# Exploring a minibinder's interface with a RelE/ParE family toxin

The target, a type II toxin-antitoxin system RelE/ParE family toxin from Campylobacterales (possibly one domain of it): MVWNVEFVNEKAKSEFVELPQELLARGTRIIELLERKGNAVGEPHTKNIGDGLFEIRIKASNRIARSIYCYEVNKRIIVLLTFIKKSNKIPKNMLDLAKIKGF

The starting design, a 91-residue minibinder: EDEEDIIEVEYDPSDPERAARLRRFAYLALIQMQDEFSDEEIDFIRENALGMRFNKRTLIASIRFRDEDGEEVVVRMKMDPDFLDLLRALQ

Modelled complex:
Amino acid sequence: MVWNVEFVNEKAKSEFVELPQELLARGTRIIELLERKGNAVGEPHTKNIGDGLFEIRIKASNRIARSIYCYEVNKRIIVLLTFIKKSNKIPKNMLDLAKIKGF
Amino acid sequence: EDEEDIIEVEYDPSDPERAARLRRFAYLALIQMQDEFSDEEIDFIRENALGMRFNKRTLIASIRFRDEDGEEVVVRMKMDPDFLDLLRALQ
């Protein structure tokens, strides 16, 4: 029995299929592995990031793409989003710019 | 404010499933702002979240969490319209 990998919506599908060619090729191979093995796939290809979320790690050249996915009933894997990790200097502005002391 | 437009999850230490749901929702919101938050900041906020609120009409998500000094802090973010699809997939 194979696992069915689906995308949650058209945006999620577009994010994945529009990856640069080298990343797309590697990501597709990891998707195929998930289709055969499901939750038996582990590092270095996938990682359990907790709370029912998992990540596909797609490495090519000097770039890393990540696809976030979850499991559903009936051996379905739902890909939620895909992005290329940017190496940016990010200020701690979540506490400084948009911070509101909560009530 | 129309309560039908609001998805809200509060931390409940007696309910592990609700706690996990809160952390999932917070993660999904924060990771889409990767230019604003490092992985370490996302993990910190996710692990210390006290509640999350999402307004389906305005697309404003807010996460309340406890910072390193023990203070409650709220972060607000404007989400893409597709964010609701992610929440629905995870219930």
């Amino acid at each position: 029995m194979v696992w069915n990998v689906e995308f949650v919506n058209e945006k999620a599908k577009s994010e994945f299929v529009e990856l640069p060619q080298e990343l797309l090729a590697r990501g597709t191979r990891i998707i195929e592995l998930l289709e055969r093995k499901g939750n038996a796939v582990g590092e270095p290809h996938t990682k359990n990031i907790g709370d029912g979320l998992f990540e596909i790690r797609i490495k090519a050249s000097n770039r890393i793409a990540r696809s976030i996915y979850c499991y559903e009933v009936n051996k379905r894997i739902i890909v939620l989003l895909t992005f290329i990790k940017k190496s940016n200097k990010i200020p701690k502005n979540m506490l400084d710019l948009a911070k509101i002391k909560g009530f | 404010e129309d309560e039908e437009d609001i998805i809200e999850v509060e931390y409940d230490p007696s309910d592990p499933e609700r706690a996990a749901r809160l952390r999932r929702f917070a993660y999904l919101a924060l990771i889409q702002m990767q230019d604003e938050f490092s992985d370490e900041e996302i993990d910190f906020i996710r692990e210390n979240a006290l509640g999350m609120r999402f307004n389906k009409r305005t697309l404003i998500a807010s996460i309340r969490f406890r910072d390193e000094d023990g203070e409650e802090v709220v972060v607000r973010m404007k989400m893409d319209p597709d964010f609701l699809d992610l929440l629905r997939a995870l219930q």

The site combined hydrophobic strand residues, including I49, L53, I68, L80, L81 and F83, with the charged K11, D51, R66 and K85. The binder's first helix lay against the hydrophobic surface and target D51, its second supplied salt bridges, and its third reached target N9, K11 and L80.

All structures and outcomes here were computed, and none was measured in an experiment. Each candidate was made from, and compared with, the best design so far, called the current lead.

## Candidate 1: E41W

Predicted binding strength for the E41W variant seemed level with the starting design, which remained the current lead. In the second helix, glutamate had rested against target K92 and M94, whereas tryptophan met L95. The large ring apparently traded one set of interactions for another of similar value.

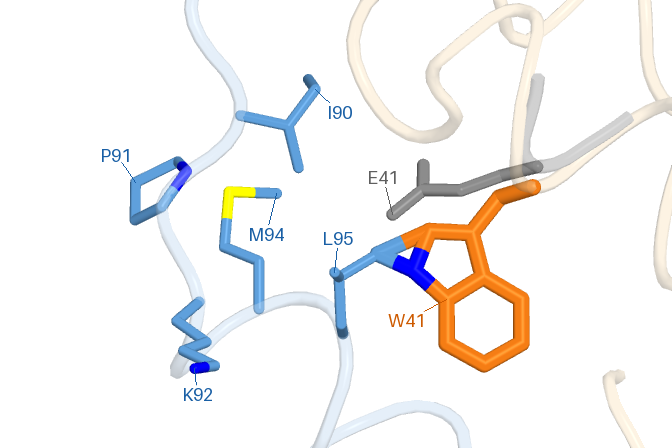
E41W beside target K92, M94 and L95, with the old side chain gray, the new one orange and target residues blue. Only one of the repeated predictions is pictured each time, with dashes for its possible hydrogen bonds; the description keeps to bonds found in a majority of the models.

## Candidate 2: F37V

The modelled interaction made by the F37V variant kept roughly the strength of the current lead, and the substitution was set aside. This loop phenylalanine had only grazed target M94, so there was probably little to lose when valine made no lasting contact. Binder I31 also left target L81 without evident cost.

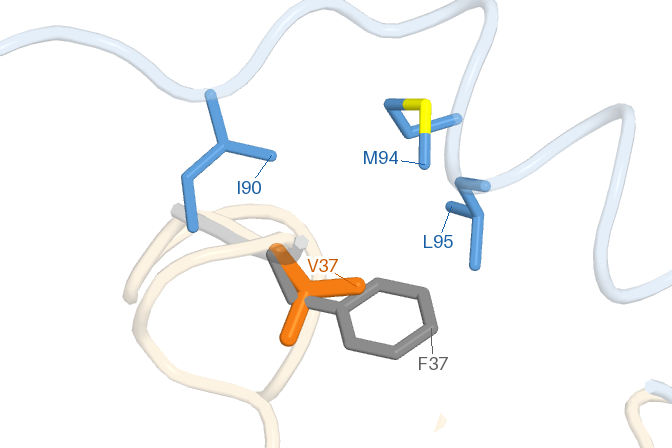
F37V with target I90, M94 and L95.

## Candidate 3: F37M

With F37M in the binder, predicted binding stayed put, as did the current lead. The flexible methionine brushed target K85 and L97 instead of M94, exchanging one marginal fit for another.

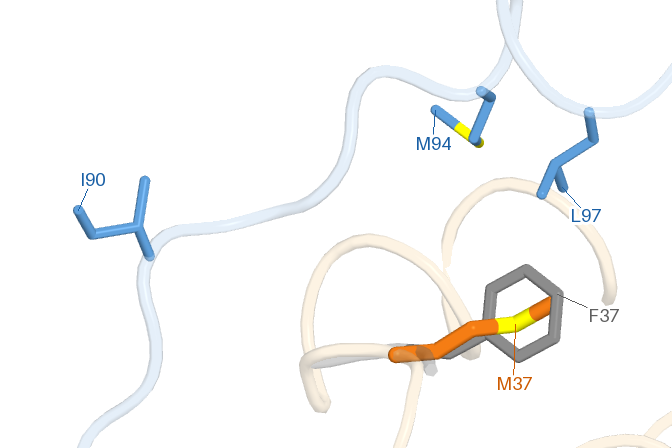
F37M with target I90, M94 and L97.

## Candidate 4: M33F and E36Q

Computed binding strength for the variant with M33F and E36Q seemed higher than for the current lead, and both loop substitutions were carried forward. Position 33 had no stable target contact before or after. At 36, a glutamate that skimmed target P91 and N93 became a neutral glutamine hydrogen-bonded to K101.

Binder Q34 also gained a hydrogen bond to the target's K86 backbone, while binder E41 and I60 met target L97 and F103, respectively. The loop may have settled more favorably, though neither substitution could be credited alone.

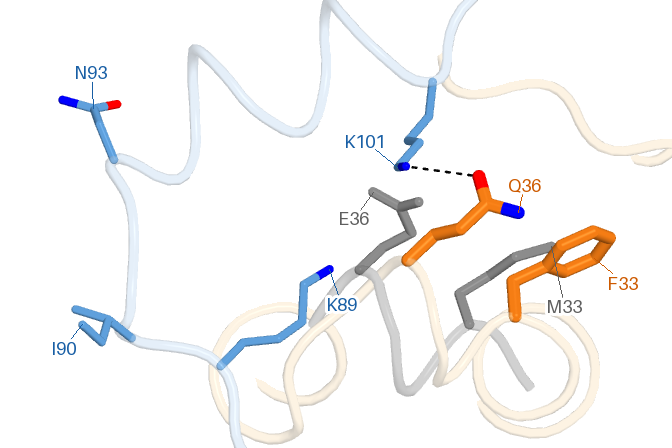
M33F and E36Q with target K89, I90, N93 and K101.

## Candidate 5: F25W

The predicted interaction made by the F25W variant gained strength over the current lead, so the tryptophan was kept. Neither ring at this first-helix position held a target contact. Elsewhere, binder I31 regained target L81 and binder L90 reached target G52, while binder D85 lost its packing against target N9. Any benefit was presumably indirect.

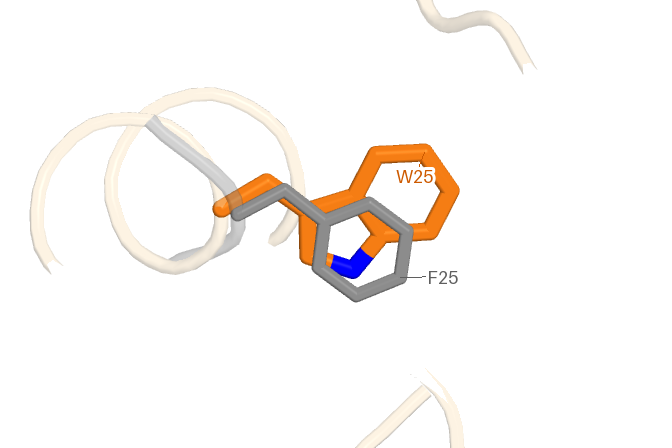
F25W, with no target residue near enough to be drawn.

## Candidate 6: F37L

When F37L was made, modelled binding stayed about the same, and the current lead stood. By now the loop phenylalanine lay against target L97. Leucine gave up that contact, and binder I31 again parted from target L81, suggesting that neither pairing was essential.

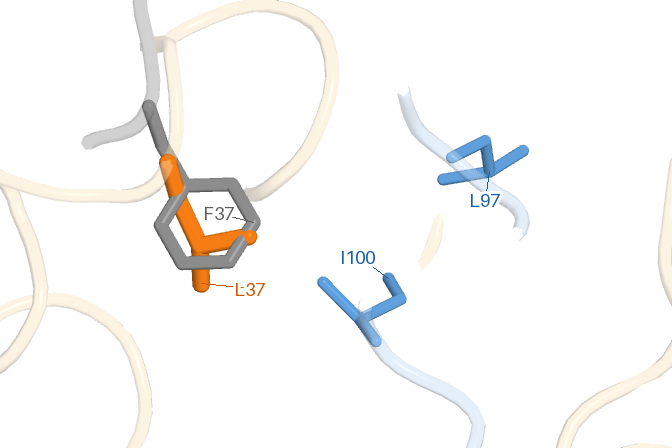
F37L with target L97 and I100.

## Candidate 7: L86F

Predicted binding strength for the L86F variant seemed far lower than for the current lead, and it was dropped. Leucine in the third helix had nestled against target L80. Phenylalanine touched both L80 and V8, but binder L90 moved from target G52 to L53, and binder E47 came near the like-charged target D51. The bulkier ring may have disturbed how the helix sat, despite its added contact.

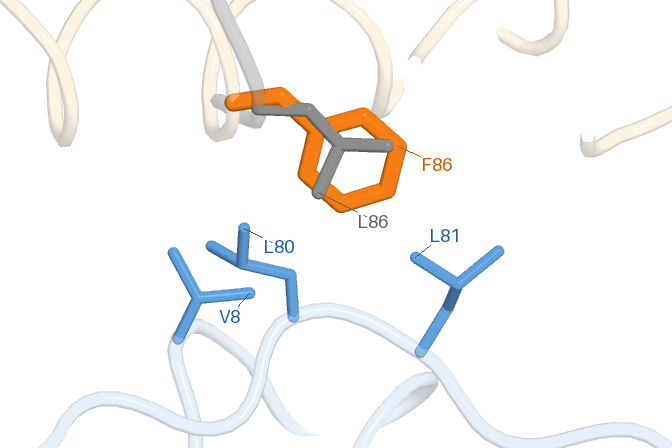
L86F with target V8, L80 and L81.

## Candidate 8: I31K

The computed interaction made by the I31K variant lost a great deal of strength against the current lead, so isoleucine stayed. From the first helix it had covered target L81 and F83, while lysine retained only F83. Placing a charge against this hydrophobic patch was probably costly. Binder D39 also lost its salt bridge to target R66, although binder D35 formed one with target K86.

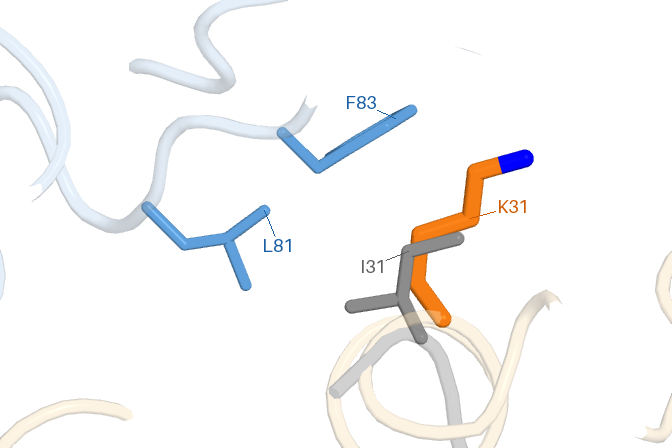
I31K with target L81 and F83.

## Candidate 9: D69N

With D69N in the binder, predicted binding went up, and this candidate became the current lead. The substitution removed a negative charge from a loop, but neither aspartate nor asparagine consistently touched the target. The contacts did not explain the gain.

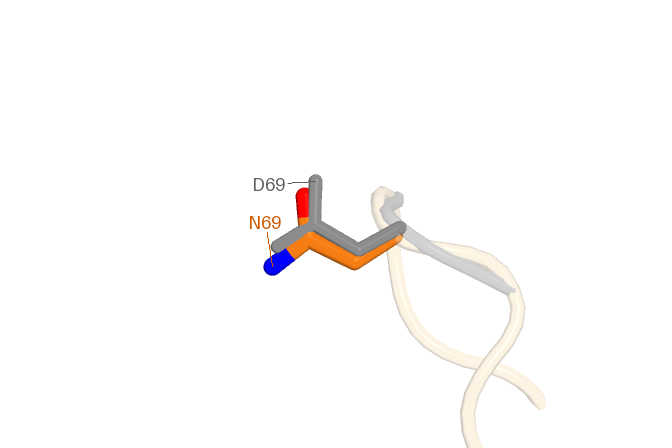
D69N, with the old binder overlaid on the new pose and no target residue close enough to draw.

## Candidate 10: V73Q and L86Y

Modelled binding strength for the variant with V73Q and L86Y seemed lower than for the current lead, and neither was kept. In the fourth strand, glutamine lost valine's contact with target K99. Tyrosine at 86 reached target V8 as well as L80, as phenylalanine had. The binder shifted on the target, its D82 leaving K11 and its L90 moving from G52 to L53. Either substitution could have contributed.

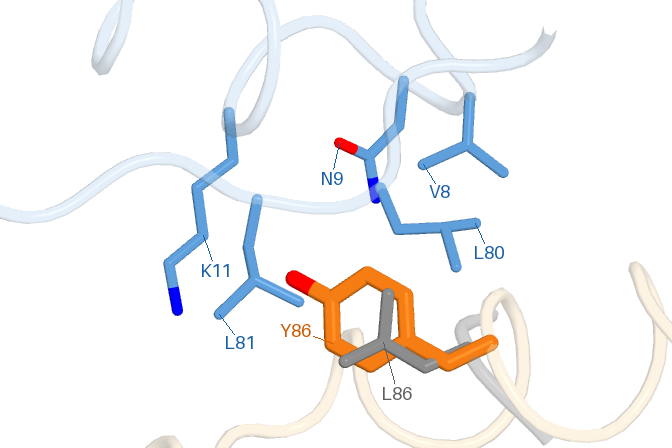
L86Y with target V8, N9, K11, L80 and L81.

## Candidate 11: K78A and L86M

The predicted interaction made by the variant with K78A and L86M weakened sharply against the current lead, and the pair was discarded. Position 78, in the fourth strand, had no persistent target contact either way. Methionine at 86 still met target L80, yet binder L90 again slid from target G52 to L53. Leucine's branched shape may have mattered, though a cost from K78A could not be excluded.

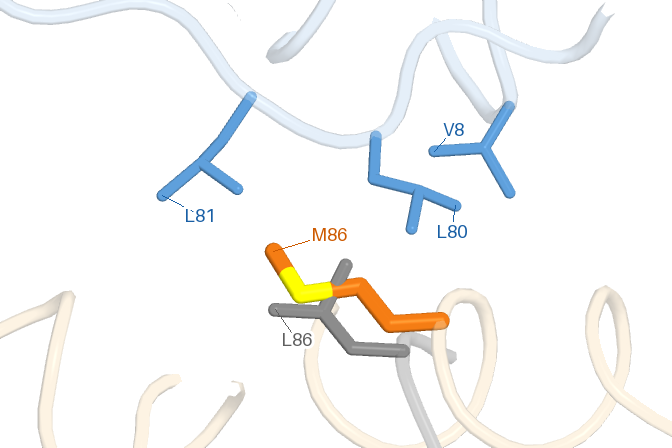
L86M with target V8, L80 and L81.

## Candidate 12: E72H and D82Y

When E72H and D82Y were made together, computed binding stayed put, leaving the current lead in place. In the fourth strand, histidine lost glutamate's packing and backbone hydrogen bond with target G102 and only brushed K101. In the third helix, tyrosine leaned on target K11 as aspartate had. Both positions looked tolerant, unless opposing effects cancelled.

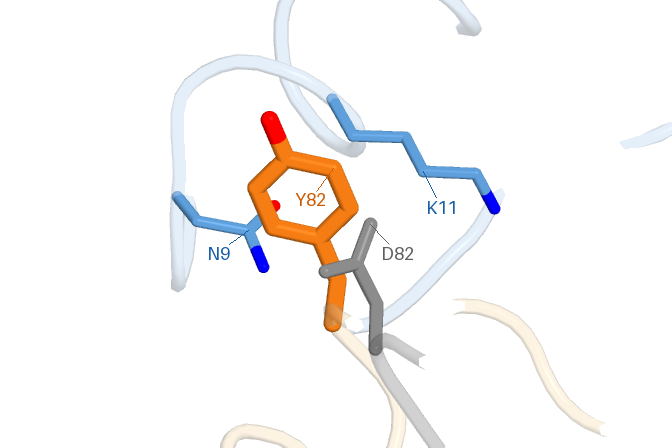
D82Y with target N9 and K11.

## Candidate 13: R46Y

Predicted binding strength for the R46Y variant seemed much lower than for the current lead, so arginine remained. From the second helix, it had hydrogen-bonded to the backbone of target I49 and G50 and formed a salt bridge with D51. Tyrosine managed only a hydrogen bond to D51, and its neutral hydroxyl probably could not replace arginine's charge and spread of donors. The binder's Y27 also lost target I68, and its D39 lost target R66.

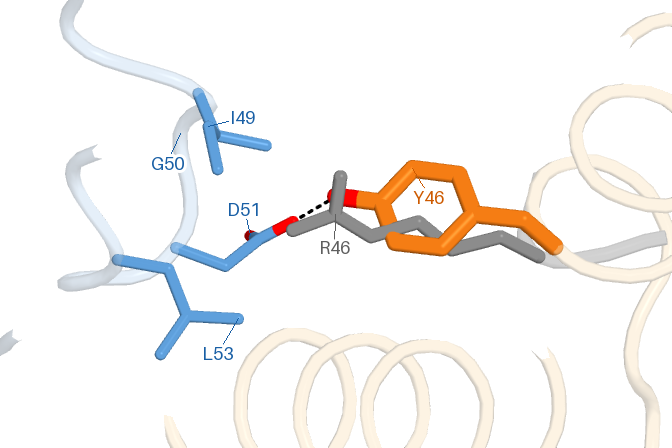
R46Y with target I49, G50, D51 and L53.

## Candidate 14: D80W

The modelled interaction made by the D80W variant kept about the strength of the current lead, and the substitution was not adopted. The loop aspartate's salt bridge with target K11 gave way to tryptophan lying against the same lysine. That packing, with a new hydrogen bond from binder D82 to target N9, may have compensated, even as binder F37 and L86 left target L97 and L80.

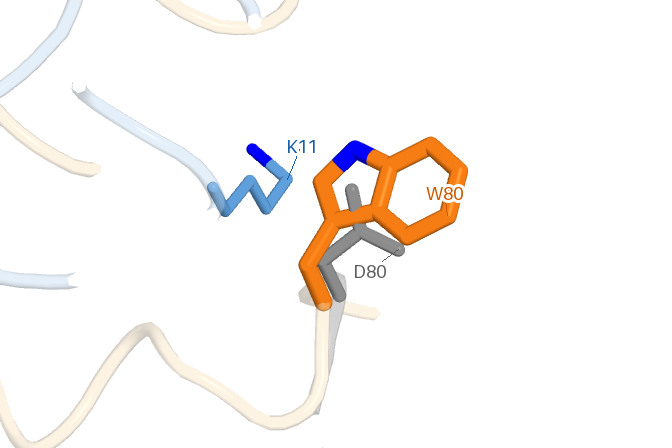
D80W with target K11.

## Candidate 15: Y27L and R46N

With Y27L and R46N in the binder, predicted binding went down steeply, and the current lead held. Tyrosine in the first helix had spanned target I49, L53 and I68, but the smaller leucine merely grazed I49 and L53. Asparagine, short and uncharged, kept none of arginine's bonds to target I49, G50 and D51, and the binder changed position. The loss echoed R46Y, leaving the share due to Y27L unknown.

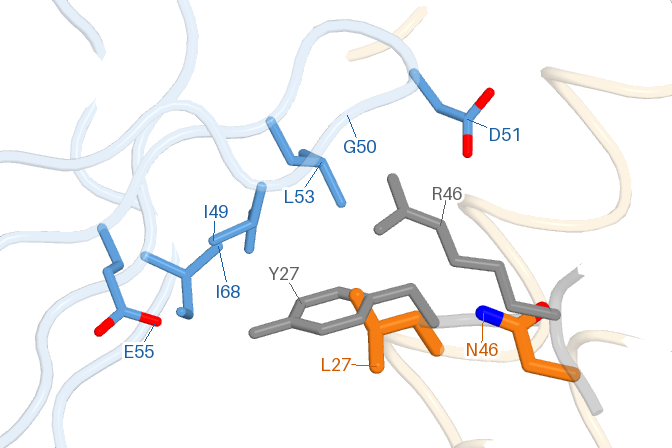
Y27L and R46N with target I49, G50, D51, L53 and I68.

## Candidate 16: E72L and V73A

Computed binding strength for the variant with E72L and V73A seemed level with the current lead, which was retained. Leucine lost glutamate's hold on target G102, and alanine lightly touched target A98 where valine had met K99. This stretch of the fourth strand apparently contributed little.

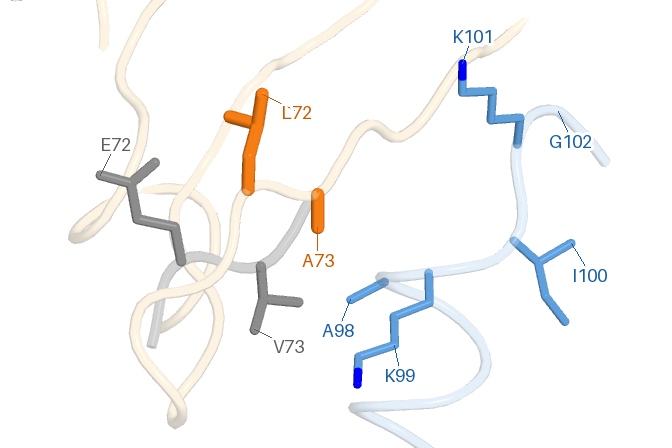
E72L and V73A with target A98 through G102.

## Candidate 17: R24M and D35I

The predicted interaction made by the variant with R24M and D35I lost much strength against the current lead, and neither was carried forward. In the first helix, methionine preserved arginine's packing against target D51 and L53 but could not donate its hydrogen bond to the D51 backbone. Loop position 35 touched target K86 either way.

Binder Q34 and R46 also lost hydrogen bonds to the target backbone at I84 and G50, respectively. The contacts made R24M the likelier cause, but it was never tested alone.

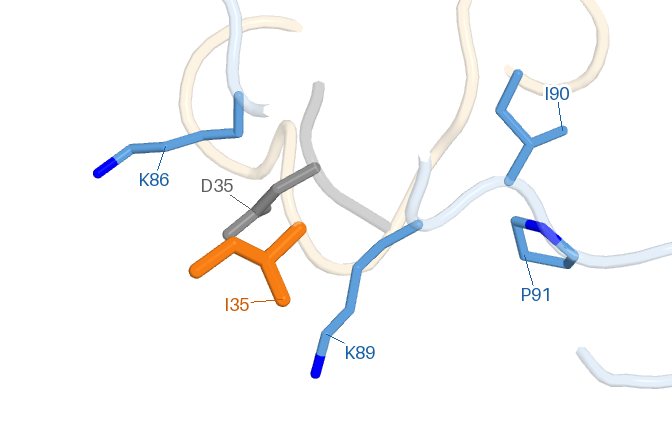
D35I with target K86, K89, I90 and P91.

## What this target wants from a binder

The best design was candidate 9, which carried F25W, M33F, E36Q and D69N and was predicted to bind far better than the start. In its confidently modelled interface, binder F33 and Q36 both rested against target L95.

Its sequence: EDEEDIIEVEYDPSDPERAARLRRWAYLALIQFQDQFSDEEIDFIRENALGMRFNKRTLIASIRFRDENGEEVVVRMKMDPDFLDLLRALQ

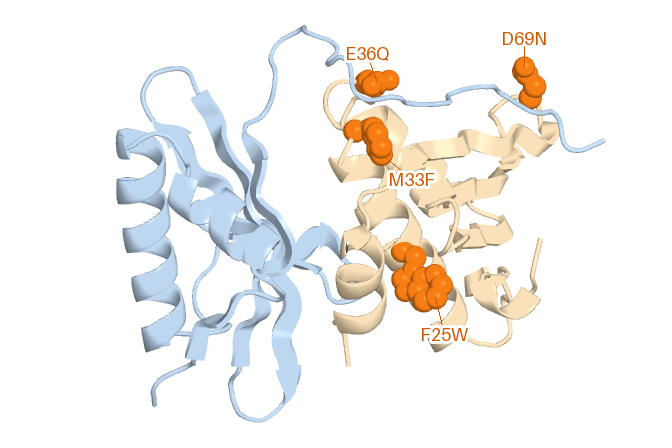
The whole final complex, with the target pale blue, the binder pale orange and side chains that differ from the start as orange spheres.

The predictions favored arginines around target D51, most clearly binder R46, which paired a positive charge with hydrogen bonds to the target backbone. Next to this polar anchor they favored hydrophobic coverage, with isoleucine at binder position 31 over target L81 and F83, and leucine at 86 near target L80. Binder R24 and the aromatic Y27 also looked worth keeping, though that evidence came from paired substitutions.

Binder positions 37, 41 and 80 tolerated the replacements tried, as did 72, 73 and 82 in some pairs. The gains came from F33 with Q36 in a loop, and from W25 and N69, which had no stable target contact. The predictions argued against lysine at 31, against giving up arginine at 46, and against an aromatic ring, or possibly methionine, at 86, even when the new side chain touched more of the target.